# An antibody Fv against a Ruminococcus helix-turn-helix protein

The target was a helix-turn-helix domain protein from Ruminococcus, or possibly one domain of it. The site was a largely helical surface mixing hydrophobic and charged side chains.

Target sequence: MYTLYSTHTSGKIVTLYIHSFKPKRIPDFALNDNSTVSDRLKFYRISCGLMQKEIAAQIGVDRTTYARWENNVLSAYPLDKLTLLAEIFGCKVTDLLDEYNKFLINGQGSYIRNLQKKKSLTRCRLAELMSVSVGRVKDWESERKRVSMKCYVRLMEINK

Starting Fv: VH: EVKLVESGGGLVQPGGSLRLSCATSGFDISKYRMAWVRQPPGKALEWLAFISPSIFGGTTDYSASVKGRFTISRDNSQSILYLQMNTLRAEDSATYYCARTERFGLYLEYWGQGTLVTVSA VL: QVLMTQTPLSLPVSLGDQASISCRSSQSLNFFGYVDYLEWYLQKPGQSPKLLIYKASNRASGVPDRFSGSGSGTDFTLKISRVEAEDLGVYYCFQVLNDPETFGGGTKLEIK

The two are predicted to dock like this:
């Protein structure tokens, strides 16, 4: 059984064959909060019935590069390509993100201010718990500087 | 060709429940992200909920104003989208629209004509 | 929750005028420097909303080229180069990047 669809990726109309002889398009794993970007890419590709080479061709990368994204946590996320992939899958771009990158997109400043209220922490006290300067906490609240992954993990531990 | 028609609105008392239906035609409802949006009389639009395509597991997302009280669902065989509304409040009084996204985007391309819900004692 | 602020609340115009509507968000709608997830909708009197613009600047199918969207990050503008009678109604911006998705308060475009 074949399913065809078209996309407007990069100003091109591309017709794809979605080949499925099996009655299901369900990946053999489910997504959860611990799922990586790699896990999410694989889940949505399989759910759409697409081969890696089809996806790679549409986003302008070779198949081997795309395969590494699905099976490797070594490289940075292909953030520019995630916007294209979300369109191809028909999902939110944030559905492709891990929890750290979701935290960044959802507004780290708001998160930190709410954490301070929830735990009754002054800015000074939070800086002590994080082993950073008060100025760094101010920069995080204003989003002038990004919270690193290491500091993100500490924030999650404090918010428990 | 694409058509969405809401029904099930009416007058209900606070604390009551209501189920809205959105009858669809001209497309396979299982393949599209669908939404409910409401508009209180004379006020701004408010997004309420999304449901993902069935091939992505039909996962749901809700606005804070309705989470825990409202449930979006669909019946793929009948081509109907539902909004189950429980614990209704006066501020839930609005015209309720169902909407369908574009096939490969997330923007709400097609909308129904709406159904009016009035919550009053 | 992301607050979307539209100005003006009401915009009286004469037919043929240029119109400009502003939308400002309390958080950036730009995905890591690549795409702005901001949409514009028009609700004509007595009708349901209709999509005009997606991703800040892309016109939806069938939308006349007199409509243009611009801006990035937190500050966005919808322009109508020559207002026609069919353009009257309430314009809404809508953000789809940050959970939960939120509409602006609306801008009513009306004849002087």
């Amino acid at each position: 059984m074949y399913t065809l669809y078209s996309t407007h990726t990069s100003g091109k109309i591309v017709t794809l064959y979605i080949h499925s002889f099996k009655p299901k398009r369900i990946p053999d794993f489910a997504l959860n909060d611990n799922s990586t970007v790699s896990d999410r890419l694989k889940f949505y590709r399989i759910s759409c019935g697409l081969m890696q080479k089809e996806i790679a061709a549409q986003i302008g990368v070779d198949r081997t590069t795309y395969a590494r994204w699905e099976n490797n946590v070594l490289s940075a996320y292909p953030l520019d390509k995630l916007t294209l992939l979300a369109e191809i899958f028909g999902c939110k771009v944030t559905d492709l993100l891990d929890e750290y990158n979701k935290f960044l997109i959802n507004g780290q400043g708001s998160y930190i201010r709410n954490l301070q209220k929830k735990k009754s922490l002054t800015r000074c006290r939070l800086a002590e718990l994080m082993s950073v300067s008060v100025g760094r906490v101010k920069d995080w609240e204003s989003e002038r500087k990004r919270v690193s992954m290491k500091c993100y993990v500490r924030l999650m531990e404090i918010n428990k | 060709e694409v058509k969405l028609v809401e029904s099930g609105g009416g007058l209900v008392q606070p604390g009551g429940s209501l189920r809205l239906s959105c009858a669809t035609s001209g497309f396979d409802i299982s393949k599209y992200r669908m939404a409910w949006v409401r508009q209180p009389p004379g006020k701004a639009l408010e997004w309420l909920a999304f449901i993902s395509p069935s091939i992505f597991g039909g996962t749901t997302d809700y606005s804070a104003s309705v989470k825990g009280r409202f449930t979006i669902s669909r019946d793929n065989s009948q081509s109907i989208l539902y909004l189950q509304m429980n614990t209704l409040r006066a501020e839930d009084s609005a015209t309720y629209y169902c909407a369908r996204t574009e096939r490969f985007g997330l923007y709400l391309e097609y909308w129904g004509q709406g159904t009016l819900v009035t919550v009053s004692a | 929750q992301v607050l979307m602020t539209q100005t003006p609340l009401s915009l009286p115009v004469s037919l043929g005028d240029q119109a400009s509507i502003s939308c400002r968000s309390s958080q950036s709608l730009n995905f890591f420097g690549y795409v702005d997830y901001l949409e514009w909708y028009l609700q004509k009197p007595g009708q349901s909303p209709k999509l005009l613009i997606y991703k800040a600047s892309n016109r939806a199918s069938g939308v006349p080229d007199r409509f243009s969207g611009s801006g990035s990050g937190t500050d966005f503008t919808l322009k109508i180069s020559r207002v026609e009678a069919e353009d009257l109604g309430v314009y809404y911006c809508f953000q789809v990047l940050n959970d939960p998705e939120t509409f602006g308060g609306g801008t009513k475009l009306e004849i002087k």

All structures and binding effects here came from computational prediction, not from experiment. Numbering runs sequentially along each chain, without an antibody numbering scheme. Antibody residues are marked VH or VL, and unmarked residues belong to the target.

Initially, VH CDR-H2 lay against the patch around Tyr44, VL CDR-L1 covered Leu79 and its neighbors, and VL CDR-L3 met Lys92. Each round was compared with the parent sequence, the best design up to that point.

## The VL loops

Round 1, VL Y34W + D99L, produced a large predicted loss. VL Tyr34 had rested on Leu79 and Asp80, and VL Asp99 had formed a salt bridge with Lys92. The variant could not be placed reliably, perhaps because of the bulkier ring, the missing charge or both.

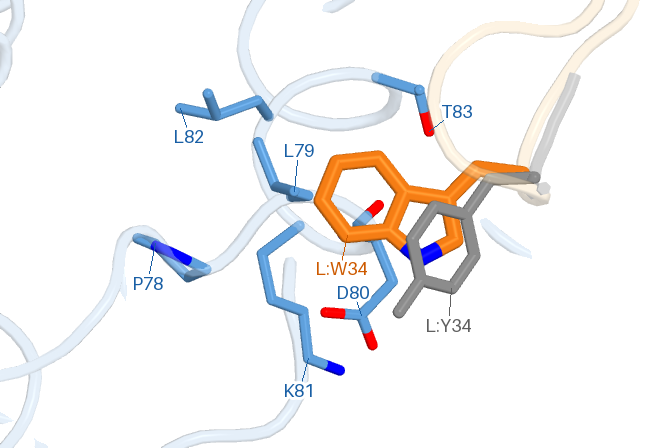
VL Y34W overlaid on the parent pose near Leu79 and Asp80, with the old side chain gray, the new one orange and target residues blue. In every panel, a dashed line is a polar contact in that particular model; the text counts only contacts that most of the models share.

In round 2, VL F32W + E101I was strongly disfavored by the calculation. VL Phe32 had touched Leu79, Leu104 and Ile105, while VL Glu101 paired with Lys92. No dependable pose emerged. Here too, an enlarged ring came with the removal of a Lys92 partner, so the causes could not be separated.

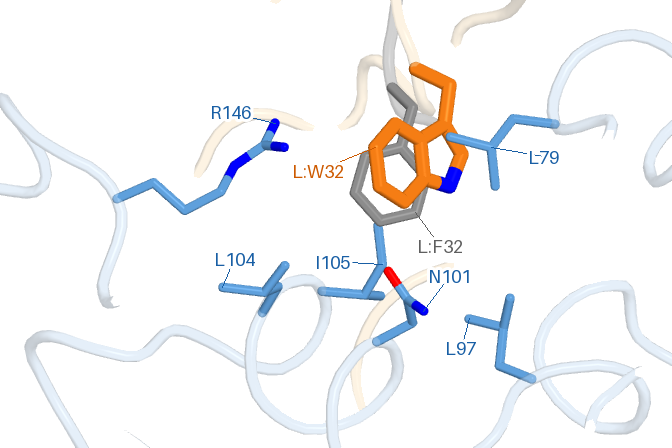
VL F32W overlaid on the parent pose beside Leu79, Leu104 and Ile105.

## CDR-H3 and the rim of the site

VH F104R + VL V96S, in round 3, was predicted to boost binding and became the parent sequence. VH Phe104 had leaned on Tyr5 and Thr7, whereas arginine reached Glu87, a plausible match of opposite charges. VL position 96 only grazed Lys92 before and after, though its share of the gain was not isolated.

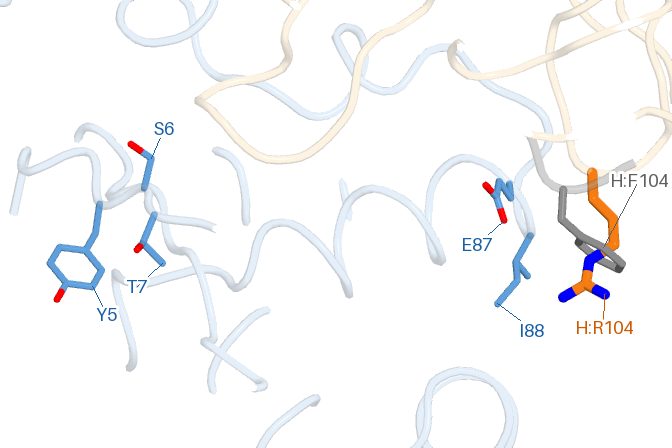
VH F104R with Tyr5, Thr7, Glu87 and Ile88.

Round 4, VH S30G + VL N98I, brought a predicted gain, and both substitutions were kept. VH position 30 had no lasting contact in either form, and VL Ile98 skimmed Lys92, Ile105 and Asn106 as asparagine had. The contacts did not explain the gain.

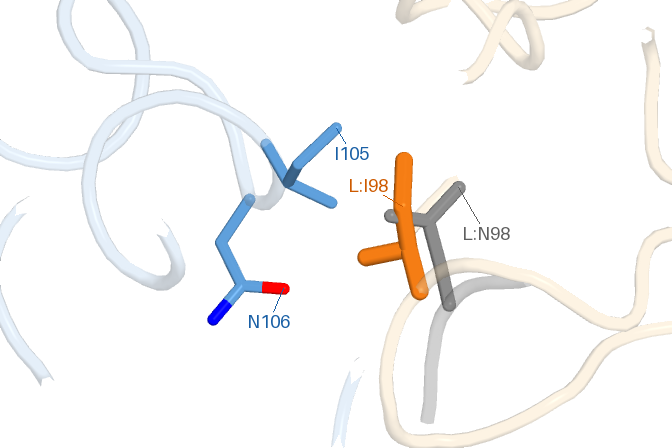
VL N98I beside Ile105 and Asn106.

## VL position 32 and its surroundings

For VH R104D + VL F32H in round 5, the predicted effect was negative. Aspartate gave up the salt bridge from VH Arg104 to Glu87, and like charges may have repelled. VL His32 retained Leu79 and Ile105 but lost the phenylalanine's contacts with Leu16, Leu97 and Asn101.

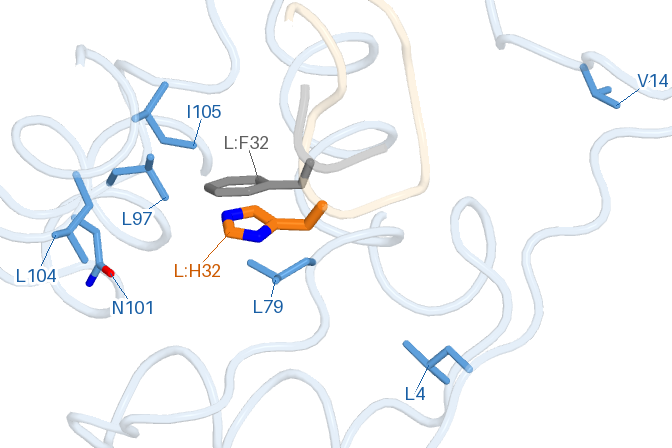
VL F32H among Leu79, Leu97, Asn101 and Ile105.

The calculation favored round 6, VH E102G + L108F with VL F32Y, which became the parent sequence. Neither VH position touched the target steadily, and VL Tyr32 kept just Leu79 and Ile105, as histidine had. Elsewhere, backbone hydrogen bonds joined VH Ile55 to Ser47 and VL Leu97 to Lys92, and VL Asp99 paired with Lys102. VH Arg33 also drew away from Lys92, possibly easing repulsion. No single substitution could be credited.

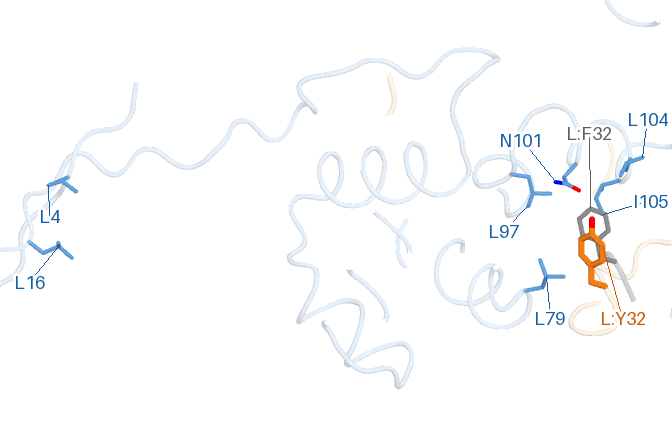
VL F32Y near Leu79, Leu104 and Ile105.

Round 7, VL Y32F + I98L, was predicted to diminish binding. The restored phenylalanine added contacts with Leu97, Asn101 and Leu104, and VL Leu98 met Asn106 as isoleucine had. However, the hydrogen bonds from VH Ile55 to Ser47 and VL Gln27 to Asn106 disappeared, and VH Arg33 approached Lys92 again. These shifts may have outweighed the extra packing.

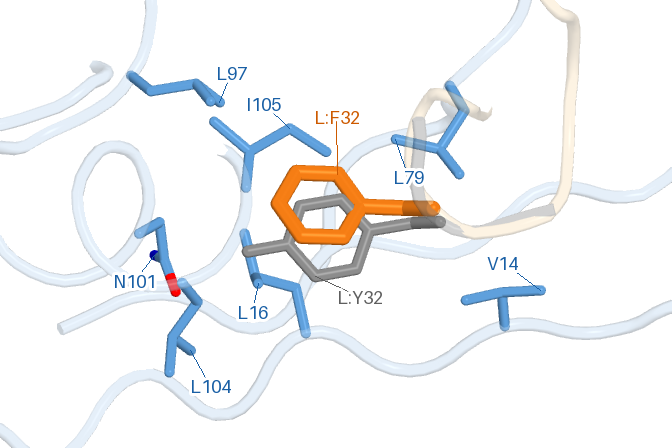
VL Y32F near Leu79, Leu97 and Ile105, with the parent overlaid on the new pose.

## The Tyr44 and Leu79 patches

A large predicted loss followed VH F56R + R104G with VL L97D in round 8. VH Phe56 had nestled against Tyr44, Ser47, Cys48 and Phe89, VH Arg104 against Glu87, and VL Leu97 against Ile105. The variant had no trustworthy pose. Putting charges at two greasy contacts was probably costly, as may have been removing the arginine.

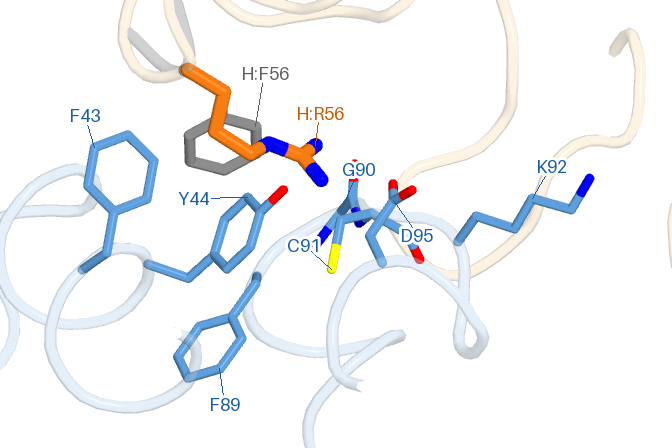
VH F56R overlaid on the parent pose near Phe43, Tyr44 and Phe89.

In round 9, VH R103N + VL F31V was predicted to diminish binding sharply. VL Phe31 had spanned Leu79, Thr83, Val93 and Ile105, while VH Arg103 merely brushed Glu87, Ile88 and Gly90. The complex could not be modelled with confidence. Valine was probably too short for that patch, although the arginine may also have mattered.

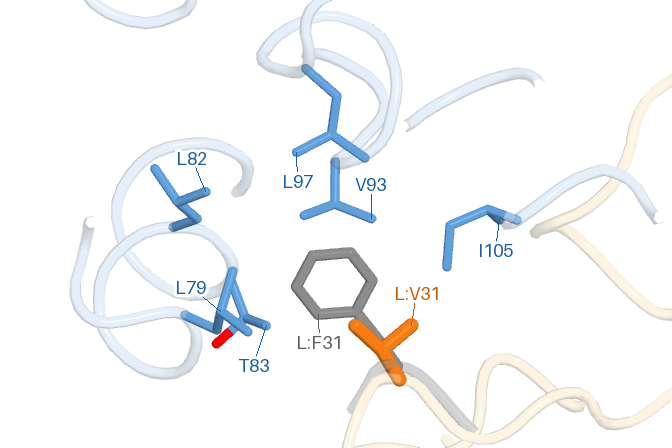
VL F31V overlaid on the parent pose among Leu79, Thr83, Val93 and Ile105.

The predicted effect of round 10, VL F31Y + Y32Q, was strongly negative. VL Tyr31 lost Leu79 while keeping Thr83, Val93 and Ile105, and VL Gln32 held Leu79 but lost Ile105. Neither residue still bridged those two hydrophobic side chains, suggesting that the more polar pair suited them poorly.

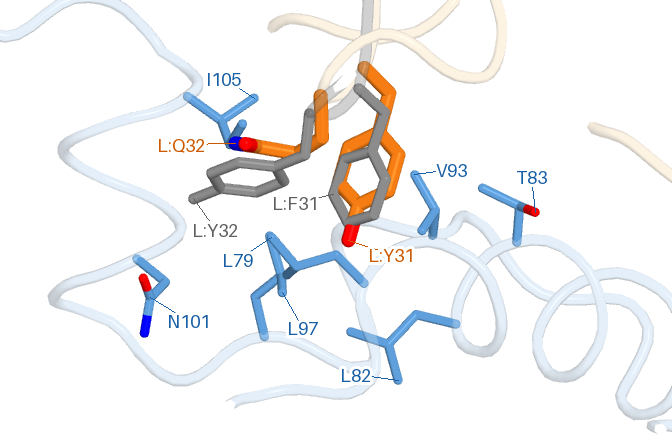
VL F31Y + Y32Q around Leu79, Thr83, Val93 and Ile105.

Round 11, VH F56L + VL D99P, was heavily disfavored. VH Leu56 reached only Tyr44, leaving Ser47, Cys48 and Phe89. Proline, with neither a charge nor a backbone NH, lost the salt bridges of VL Asp99 to Lys92 and Lys102 and its hydrogen bond to Asn106. A new salt bridge from VH Asp61 to Lys92 apparently could not compensate.

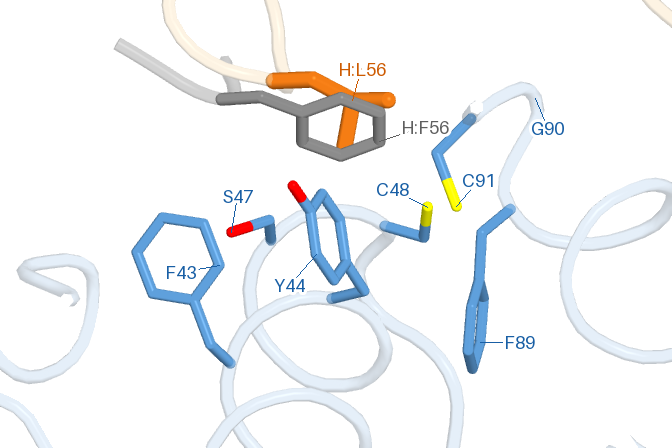
VH F56L beside Tyr44, Ser47, Cys48 and Phe89.

## Around Lys92

VH L106Q + VL Y32L gave a large predicted loss in round 12. VH Leu106 had lain along Lys92, whose long aliphatic stem suits a nonpolar neighbor, but glutamine made no stable contact. VL Leu32 still touched Leu79 and Ile105, though VL Phe31 and VL Val35 slipped off Thr83. Either substitution could have been responsible.

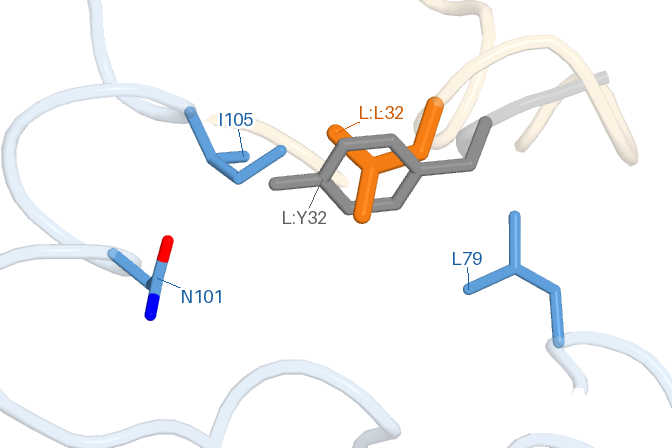
VL Y32L next to Leu79, Asn101 and Ile105.

Round 13, VH L106M + VL L97V, left predicted binding essentially unchanged, and the parent sequence stayed. VH Met106 preserved the Lys92 contact and added Cys91, consistent with a preference for nonpolar side chains there. VL Val97 no longer reached Ile105 but kept the backbone hydrogen bond to Lys92.

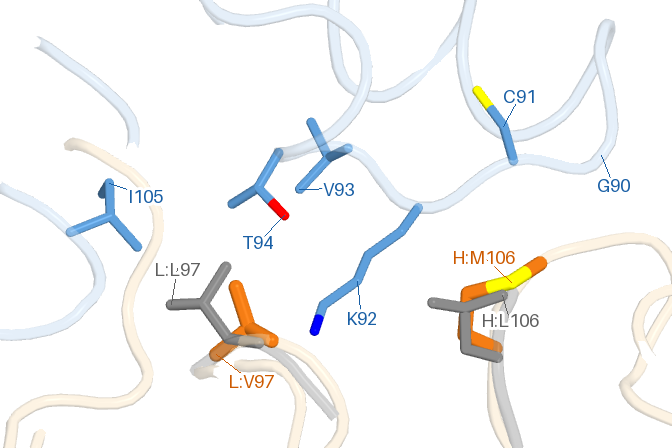
VL L97V + VH L106M around Cys91, Lys92 and Ile105.

With VH R103T + VL Y37L in round 14, the predicted effect was steeply negative. VL Tyr37 had rested on Val93, and no reliable pose remained to examine. The shorter leucine may have left a gap. This was also another large loss involving VH Arg103, hinting at a role that its faint contacts did not reveal.

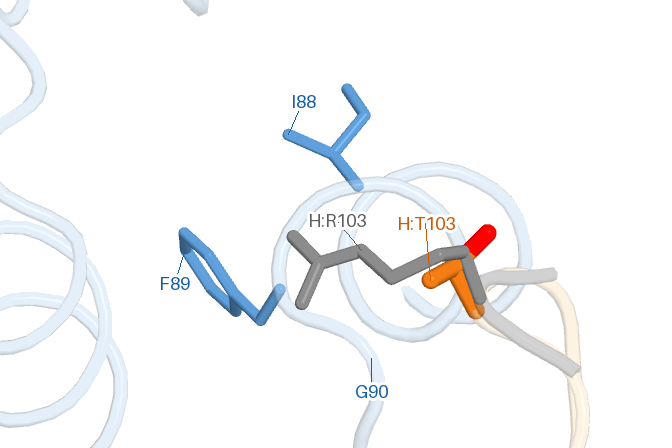
VH R103T overlaid on the parent pose near Ile88, Phe89 and Gly90.

Round 15, VL S96Q + L97F, was neutral in the calculation and was not carried forward. VL Phe97 spread over Val93, Thr94 and Ile105. The backbone hydrogen bond to Lys92 passed from VL position 97 to VL Gln96, which may explain the even result.

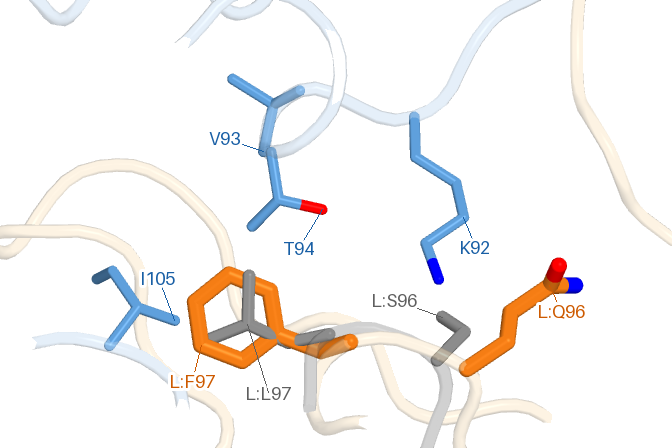
VL L97F + S96Q beside Lys92, Val93, Thr94 and Ile105.

## The resulting interface

The best design came from round 6 and carried VH S30G + E102G + F104R + L108F with VL F32Y + V96S + N98I. It showed a large predicted gain over the start, with a confidently modelled interface.

Final Fv: VH: EVKLVESGGGLVQPGGSLRLSCATSGFDIGKYRMAWVRQPPGKALEWLAFISPSIFGGTTDYSASVKGRFTISRDNSQSILYLQMNTLRAEDSATYYCARTGRRGLYFEYWGQGTLVTVSA VL: QVLMTQTPLSLPVSLGDQASISCRSSQSLNFYGYVDYLEWYLQKPGQSPKLLIYKASNRASGVPDRFSGSGSGTDFTLKISRVEAEDLGVYYCFQSLIDPETFGGGTKLEIK

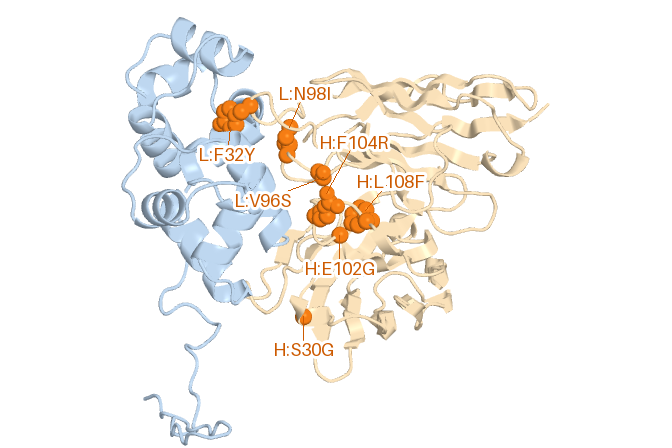
The whole final complex, with the target pale blue, the Fv pale orange and side chains that differ from the start as orange spheres.

Since substitutions always came in groups, preferences at single positions remained inferences. The predictions favored aromatic cover for both hydrophobic patches: VH Phe56 against Tyr44, Cys48 and Phe89, and VL Phe31, Tyr32, Tyr34 and Tyr37 across Leu79, Val93 and Ile105. They also favored complementary charges, with VL Asp99 and Glu101 at Lys92, and VH Arg104 and VL Lys55 at Glu87. VH position 106 and VL position 97 tolerated other nonpolar side chains.

The calculation disfavored variants that shrank the aromatics, enlarged VL position 32 or 34 to tryptophan, or made the hydrophobic contacts markedly more polar. It likewise disfavored those that removed the acids facing Lys92 or replaced VH Arg103 or Arg104.